Side-chain swaps in a minibinder against a DjlA N-terminal domain protein

Target, a co-chaperone DjlA N-terminal domain-containing protein from Oceanospirillaceae: MIKALFSKLLAPTEPVQEVDVQLASAVLLVEIMSADHSIDAAEQTALIMVLSKLFAISKSDAETLMAEASAKAKDSVDLFRFTEAVHKRFSEAQKFQLIVGLWAVAYASNGLDKYEEHMIRRISDLLYIPHGEFIRAKLIAREQA

Starting binder, 88 residues: SPKYYLKKVLKVLLEFILFPNKIADLPLKTIVKKVKKELSKKKKEVKKLLREAVEADNPLADKAMDIAESFFRRADQVYAELVELDAQ

Predicted complex (target, then binder):
């Protein structure tokens, strides 16, 4: 029985389950931060500000969303379903605001590391963000740091 | 070698594919717990390898990420099916 289920690991990918766009955005933001470390105060503040601004929600609601996203990010390797939810639901302007938010969180983690930059680029590619806009979002986030 | 990290990732994925051979005779509730634990372990191992591949500027890092992401999407679905079977 279980061996038959595991044979599905070799099968074509099944349809992606629908994910809430607020949760998807929060998971992408948390993924830029280290998964193995507690979110420090600066990272937490940056996340809450980005979520509050992006979705026009209270700090309390942003904190709840962040906690849910942190639990989900620890158990996830698959970014595609989160980026798909964002791509489907967000306008170009909202996608750009998210990329600015990803950079802002990366800067709050005491300097960029190579992995964070690579992952922001990978998310941007999955959202079809041109390279020039990827760089412009980085510059905006750095100036607002 | 440009294939170093890709090969290591594929080895971890193969270990998970073969994991049922170690636990096939156990009660379903125990199988569900062991699969969850093993899946989480393999995800952590792969995430570490992918981070190292990016930090090393490995030319196959993105390919390894694509393969791992697709695999664990399917693995999450397999685990969800096990949970549903245990619930019946």

The site takes in the target's N-terminal helix and following loop (Met1 to Val16), residues near Glu31, the stretch from Ala73 to Phe80, and the segment from Asp113 to Arg122. All structures and binding effects here are computed, and none is measured. Each step alters the template, the best design so far. The first template is the starting binder, which has no reliably modelled position on the target.

1. Predicted affinity after p.Leu13Tyr, p.Pro20Glu and p.Met65Ile: improved. The binder now takes a defined pose. In its first helix, Tyr13 rests on target Leu9 and hydrogen-bonds to that residue's backbone, while Glu20 lies against target Ile2, Lys3 and Phe6. In its third helix, Ile65 packs against target Arg122. Removing a proline may steady the first helix, but the swaps arrive together and share the credit. This variant becomes the template.

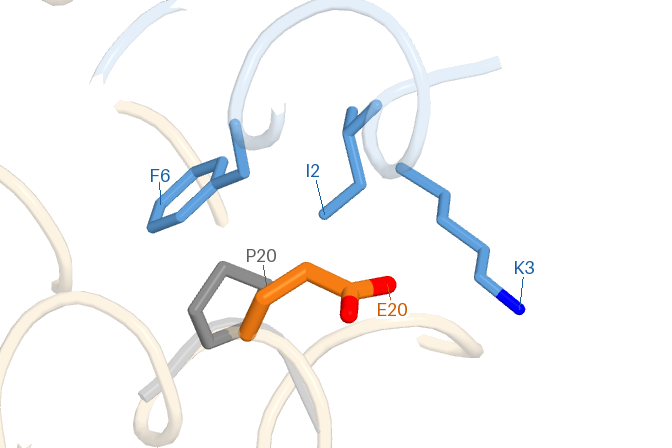
Binder p.Pro20Glu, with the old side chain in gray, the new one in orange, and target Ile2, Lys3 and Phe6 in blue. These views use one predicted model apiece and draw its polar contacts as dashes; a bond that most other predictions lack is treated as absent in the text.

2. Variant p.Asp57Asn, modelled against the target: a loss in affinity. Asp57, in a binder loop, forms a salt bridge with target Lys114, whereas Asn57 only grazes it. The amide keeps the size and drops the charge, so the charge is probably what counts. The template stays.

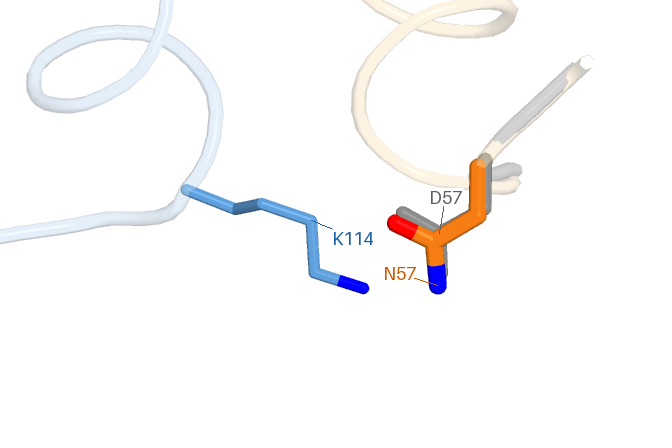
Binder p.Asp57Asn beside target Lys114.

3. Under p.Arg51Tyr, p.Glu69Asp and p.Leu82Gln, predicted binding is far worse, and no reliable pose remains. In the template, second-helix Arg51 pairs with target Asp36 and Asp113 and leans on Ala35 and Tyr115. In the binder's third helix, Glu69 reaches target Arg122 and the Leu79 backbone, while Leu82 covers target Leu5. Lost charge, shorter reach or added polarity could each be responsible. The swaps are dropped.

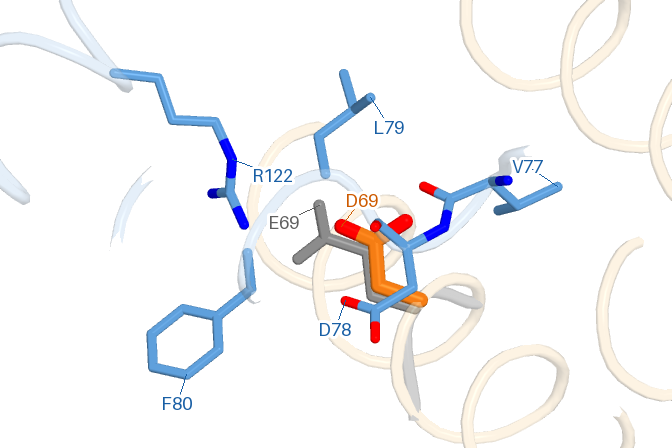
Binder p.Glu69Asp, overlaid on the earlier design's pose, near target Asp78, Leu79 and Arg122.

4. Against the template, p.Glu20Leu with p.Phe72Met and p.Leu85Ile likely loses on binding by a wide margin. The model cannot place this variant with confidence. Binder Glu20 gives up its polar tip beside target Lys3, Phe72 its ring against target Val77, and Leu85 its particular shape against target Met1. All the replacements are hydrophobic, which suggests that greasiness alone is insufficient. None is kept.

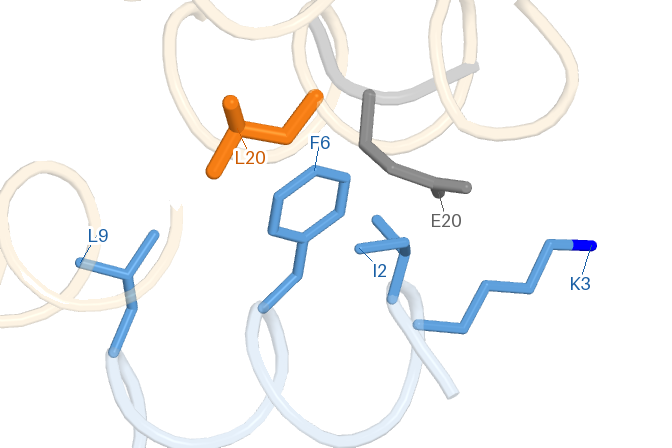
Binder p.Glu20Leu with target Ile2, Lys3, Phe6 and Leu9.

5. Computed affinity after p.Glu20Lys, p.Val54Leu and p.Val78Phe: sharply reduced, with the pose left uncertain. Binder position 20 turns positive where it had touched target Lys3. Binder Val54 fits against target Tyr115 and His118, and binder Val78 among target Leu5, Lys8 and Leu9, so larger residues may crowd either spot. Repulsion and crowding cannot be separated here, and the template is retained.

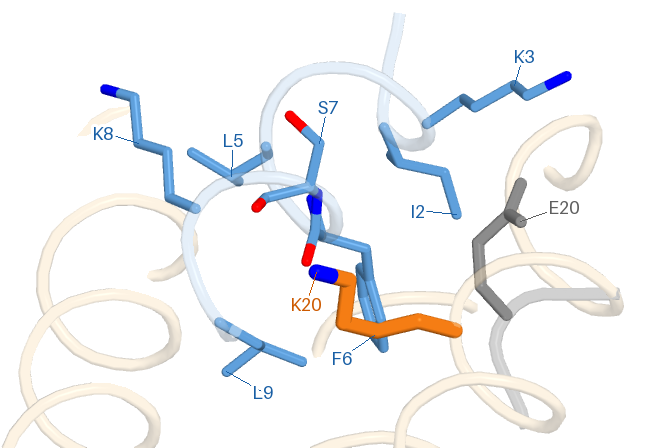
Binder p.Glu20Lys, superposed on the earlier pose, with target residues including Ile2, Lys3 and Phe6.

6. Variant p.Lys43His, p.Lys47Trp and p.Arg51Lys: a large predicted loss in affinity. No dependable pose survives these changes to the binder's second helix. In the template, Lys43 forms a salt bridge with target Asp75, and Lys47 forms one with target Glu31 while hydrogen-bonding to the Ala73 and Ser76 backbone. Histidine is shorter and mostly neutral, and tryptophan is bulky and uncharged. Lys51 stays positive but lacks arginine's broad, forked tip. Weaker pairing with the target's acids is a plausible cause, and the set is discarded.

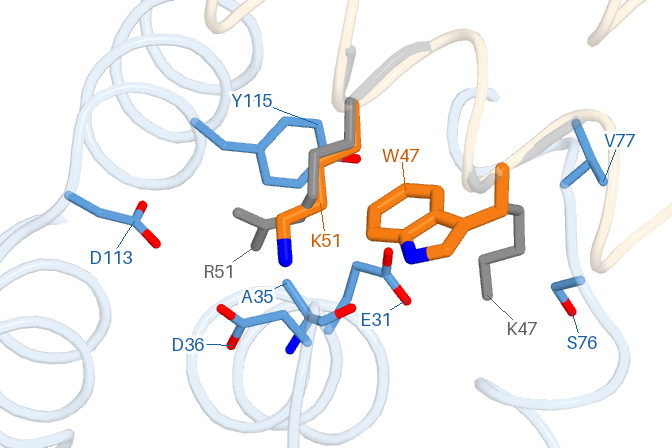
Binder p.Lys47Trp and p.Arg51Lys, laid onto the earlier pose, near target Glu31, Asp36, Ser76 and Asp113.

7. With p.Arg51Gln, p.Asp62Glu and p.Arg74Asn, binding is expected to be much worse. The variant has no settled placement. Binder position 51 again loses its charge. In the binder's third helix, Asp62 hydrogen-bonds to target His118 and pairs with Arg121 and Arg122, an arrangement that a longer acid may disturb. Binder Arg74 stretches along target Leu9 and Thr13 to the Ala11 backbone, probably beyond asparagine's reach. The template is unchanged.

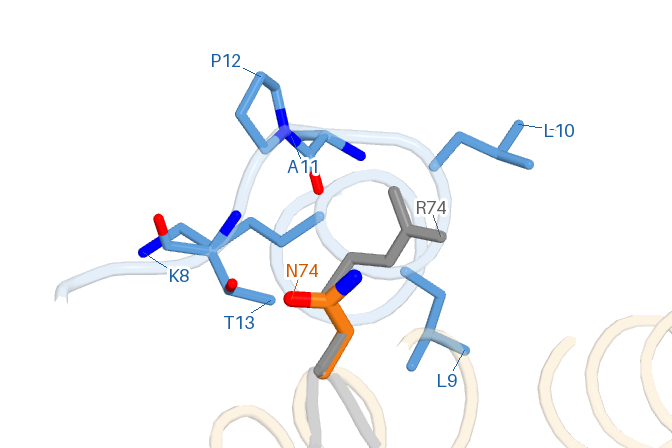
Binder p.Arg74Asn, set on the earlier pose, beside target Lys8 through Thr13.

8. Compared with the template, p.Phe16Tyr likely loses on binding. Phe16, in the binder's first helix, packs against target Leu9, and with tyrosine the pose becomes unreliable. The only addition is a hydroxyl, which may lack room or a hydrogen-bonding partner in this nonpolar setting. Phenylalanine stays.

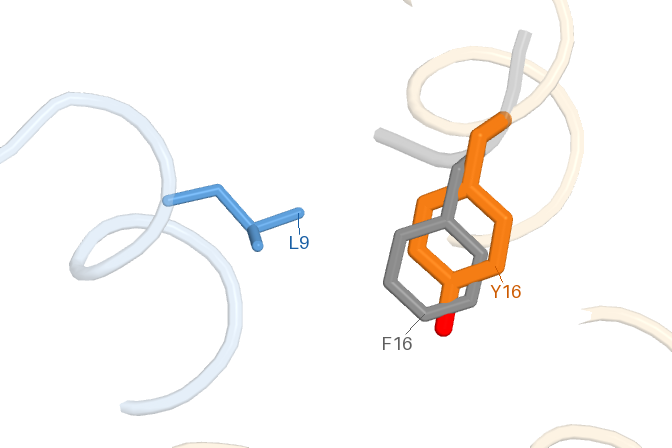
Binder p.Phe16Tyr next to target Leu9.

9. Modelled affinity after p.Glu69Asp, p.Glu81Ile and p.Leu82Lys: greatly reduced, with no trustworthy pose. Shortening binder Glu69 may pull it away from target Arg122 while leaving a negative charge near target Asp78. Binder Ile81 cannot reproduce the salt bridge from Glu81 to target Lys8, and binder Lys82 puts a charge where leucine met target Leu5. Any of these could contribute, and none goes forward.

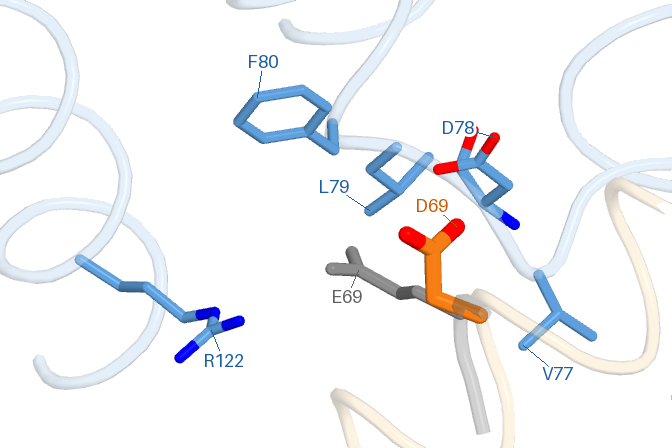
Binder p.Glu69Asp, mapped onto the earlier pose, with target Val77 through Phe80 and Arg122.

10. Variant p.Leu50Ile, modelled against the target: a gain in affinity. This second-helix binder residue only brushes target Tyr115, both before and after, so the contacts do not explain the gain. A subtle change in the binder's own packing is possible. Ile50 joins the template.

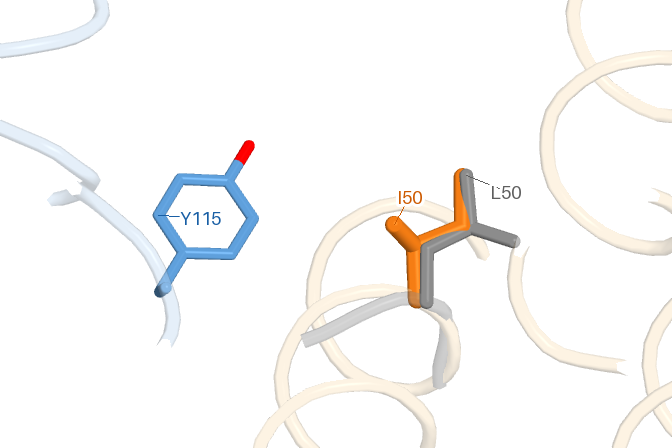
Binder p.Leu50Ile near target Tyr115.

11. Under p.Asp25Gly, p.Lys44Arg and p.Ala56Ser, predicted binding is better. Binder position 25 sits in a loop, positions 44 and 56 sit in the second helix, and none holds a steady target contact in either form. Elsewhere, binder Ile23 gains contact with target Phe6, while binder Glu20 leaves target Ile2. Glycine may let the loop settle differently, although no swap is isolated. All three enter the template.

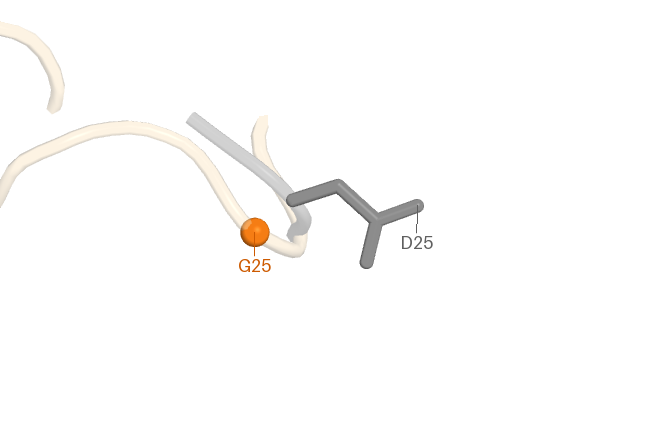
Binder p.Asp25Gly, with no target residue near enough to draw.

12. Against the template, p.Tyr13Leu with p.Asn58Asp and p.Gln77Val likely loses heavily on binding. Back to leucine, binder position 13 loses its packing and backbone hydrogen bond with target Leu9. Binder Gln77, in the third helix, rests on target Glu14, whereas Val77 only skims Glu14 and Gln17. Binder loop position 58 makes no lasting contact either way.

The wider interface shifts too. Binder Phe16 and Val78 pick up target Phe6, and binder Phe71 picks up target Leu9. However, binder Ile17, Asp57 and Asp62 lose contacts with target Leu10, Lys114 and Arg121, respectively. The result fits a useful role for Tyr13 without proving it, and the template stands.

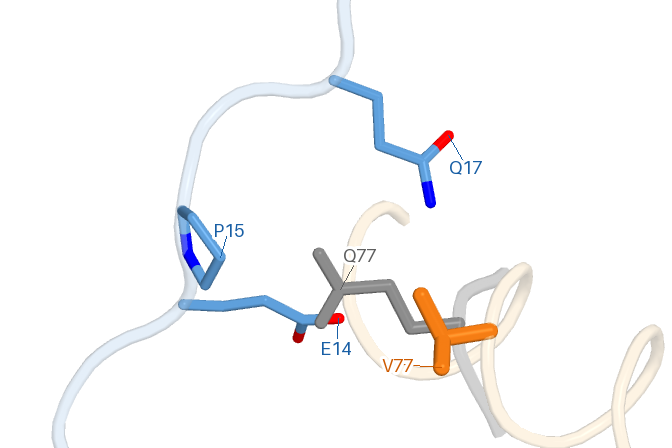
Binder p.Gln77Val with target Glu14, Pro15 and Gln17.

13. Predicted affinity after p.Val35Trp, p.Lys47Phe and p.Glu55Gln: strongly reduced. These second-helix swaps leave the binder without a credible pose. Val35 touches target Phe6, where tryptophan may be too large. Phe47, like the earlier tryptophan, cannot replace lysine's salt bridge to target Glu31. Glu55 makes a backbone hydrogen bond to target Lys114, which glutamine could in principle keep. The swaps are set aside.

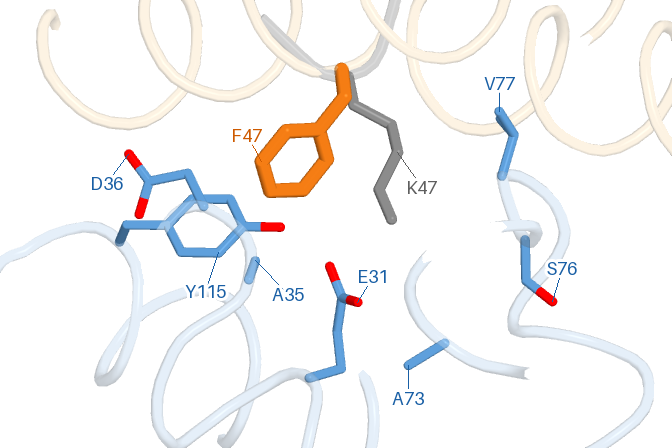
Binder p.Lys47Phe, placed on the earlier pose, near target Glu31, Ala73, Ser76 and Val77.

14. Variant p.Glu20Gly, p.Ser56Ala and p.Asp86Asn: a computed loss in affinity. Binder Glu20 lies against target Lys3 and Phe6, but glycine hardly reaches Phe6 and may also loosen the helix. Binder positions 56 and 86 have no steady target contact before or after. Binder Ala24 moves onto target Lys3 and Phe6, and binder Ile31 onto Phe6, while binder Ile23 loses Phe6 and binder Asp62 loses its salt bridge to target Arg121. The new packing apparently fails to compensate, so the template is kept.

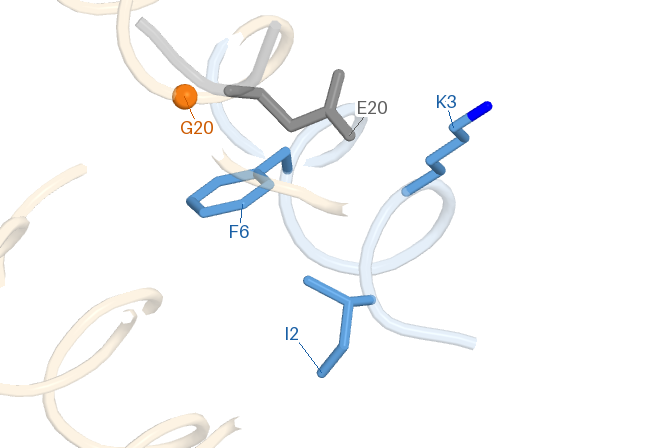
Binder p.Glu20Gly beside target Ile2, Lys3 and Phe6.

15. Under p.Leu82Arg, modelled binding is far worse, and the pose is no longer dependable. This lone swap replaces the binder's nonpolar contact against target Leu5 with a long, charged side chain. Together with the glutamine and lysine variants, it suggests that this spot tolerates polarity poorly. Leu82 remains.

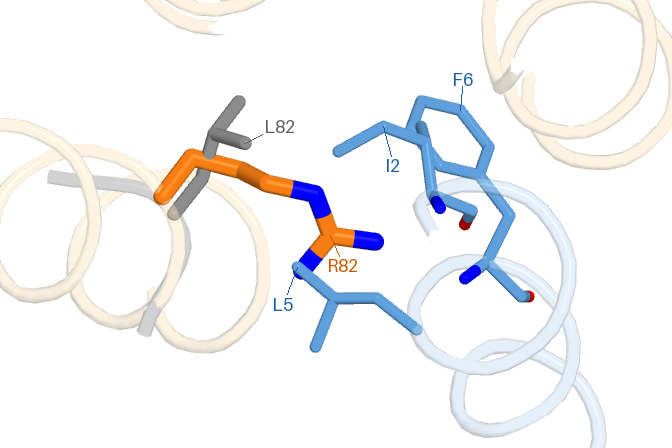
Binder p.Leu82Arg, overlaid on the earlier pose, with target Ile2, Leu5 and Phe6.

16. Against the template, p.Lys3Gly with p.Lys7Arg and p.Lys29Glu likely wins on binding. Binder positions 3 and 7 lie in the first helix and position 29 in the second, and none touches the target steadily before or after. The set lowers the binder's positive charge, but direct contacts offer no explanation. All three are carried forward.

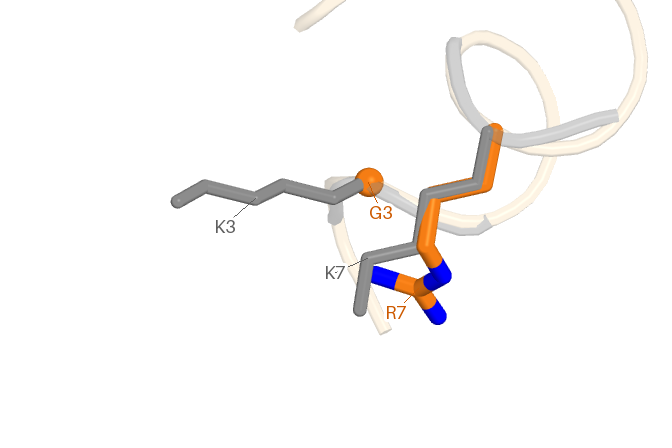
Binder p.Lys3Gly and p.Lys7Arg, with no target residue close enough to show.

The step 16 variant is the best overall, combining the swaps of steps 1, 10, 11 and 16. It has a confidently modelled interface, and its predicted binding is far better than the start's.

Final binder: SPGYYLRKVLKVYLEFILFENKIAGLPLETIVKKVKKELSKKKREVKKLIREAVESDNPLADKAIDIAESFFRRADQVYAELVELDAQ

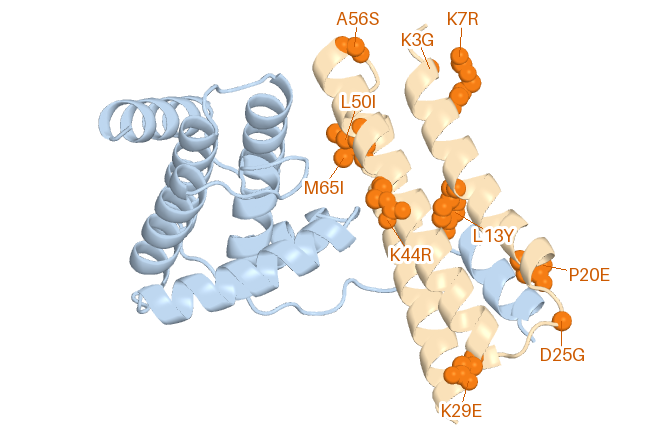
The whole final complex, with the target in pale blue, the binder in pale orange, and side chains that differ from the start as orange spheres.

For this target, the predictions favor well-fitted nonpolar cover on the N-terminal helix. Binder Tyr13, Phe16, Ile17 and Val78 gather around target Leu9, with Tyr13 adding a backbone hydrogen bond. Binder Glu20, Ile23 and Val35 meet target Phe6, and binder Leu82 covers target Leu5.

Beyond that patch, they favor complementary charges of suitable length. Binder Lys36 and Lys43 pair with target Asp75, Lys47 with target Glu31, Arg51 with target Asp113, Arg73 with target Asp78, and Arg74 with target Glu14. Among the binder's acids, Asp57 meets target Lys114, Glu81 meets target Lys8, and Asp62, Asp66 and Glu69 surround target Arg122.

Single swaps give the clearest predicted preferences in the binder: keep the acid at 57, avoid a hydroxyl on Phe16, keep positive charge out of 82, and choose isoleucine over leucine at 50. Grouped swaps argue more tentatively against replacing Tyr13, Glu20, Lys47 or Arg51, shortening Glu69, or enlarging the interface valines. Positions away from the target also merit testing, since several predicted gains come from swaps with little or no direct contact.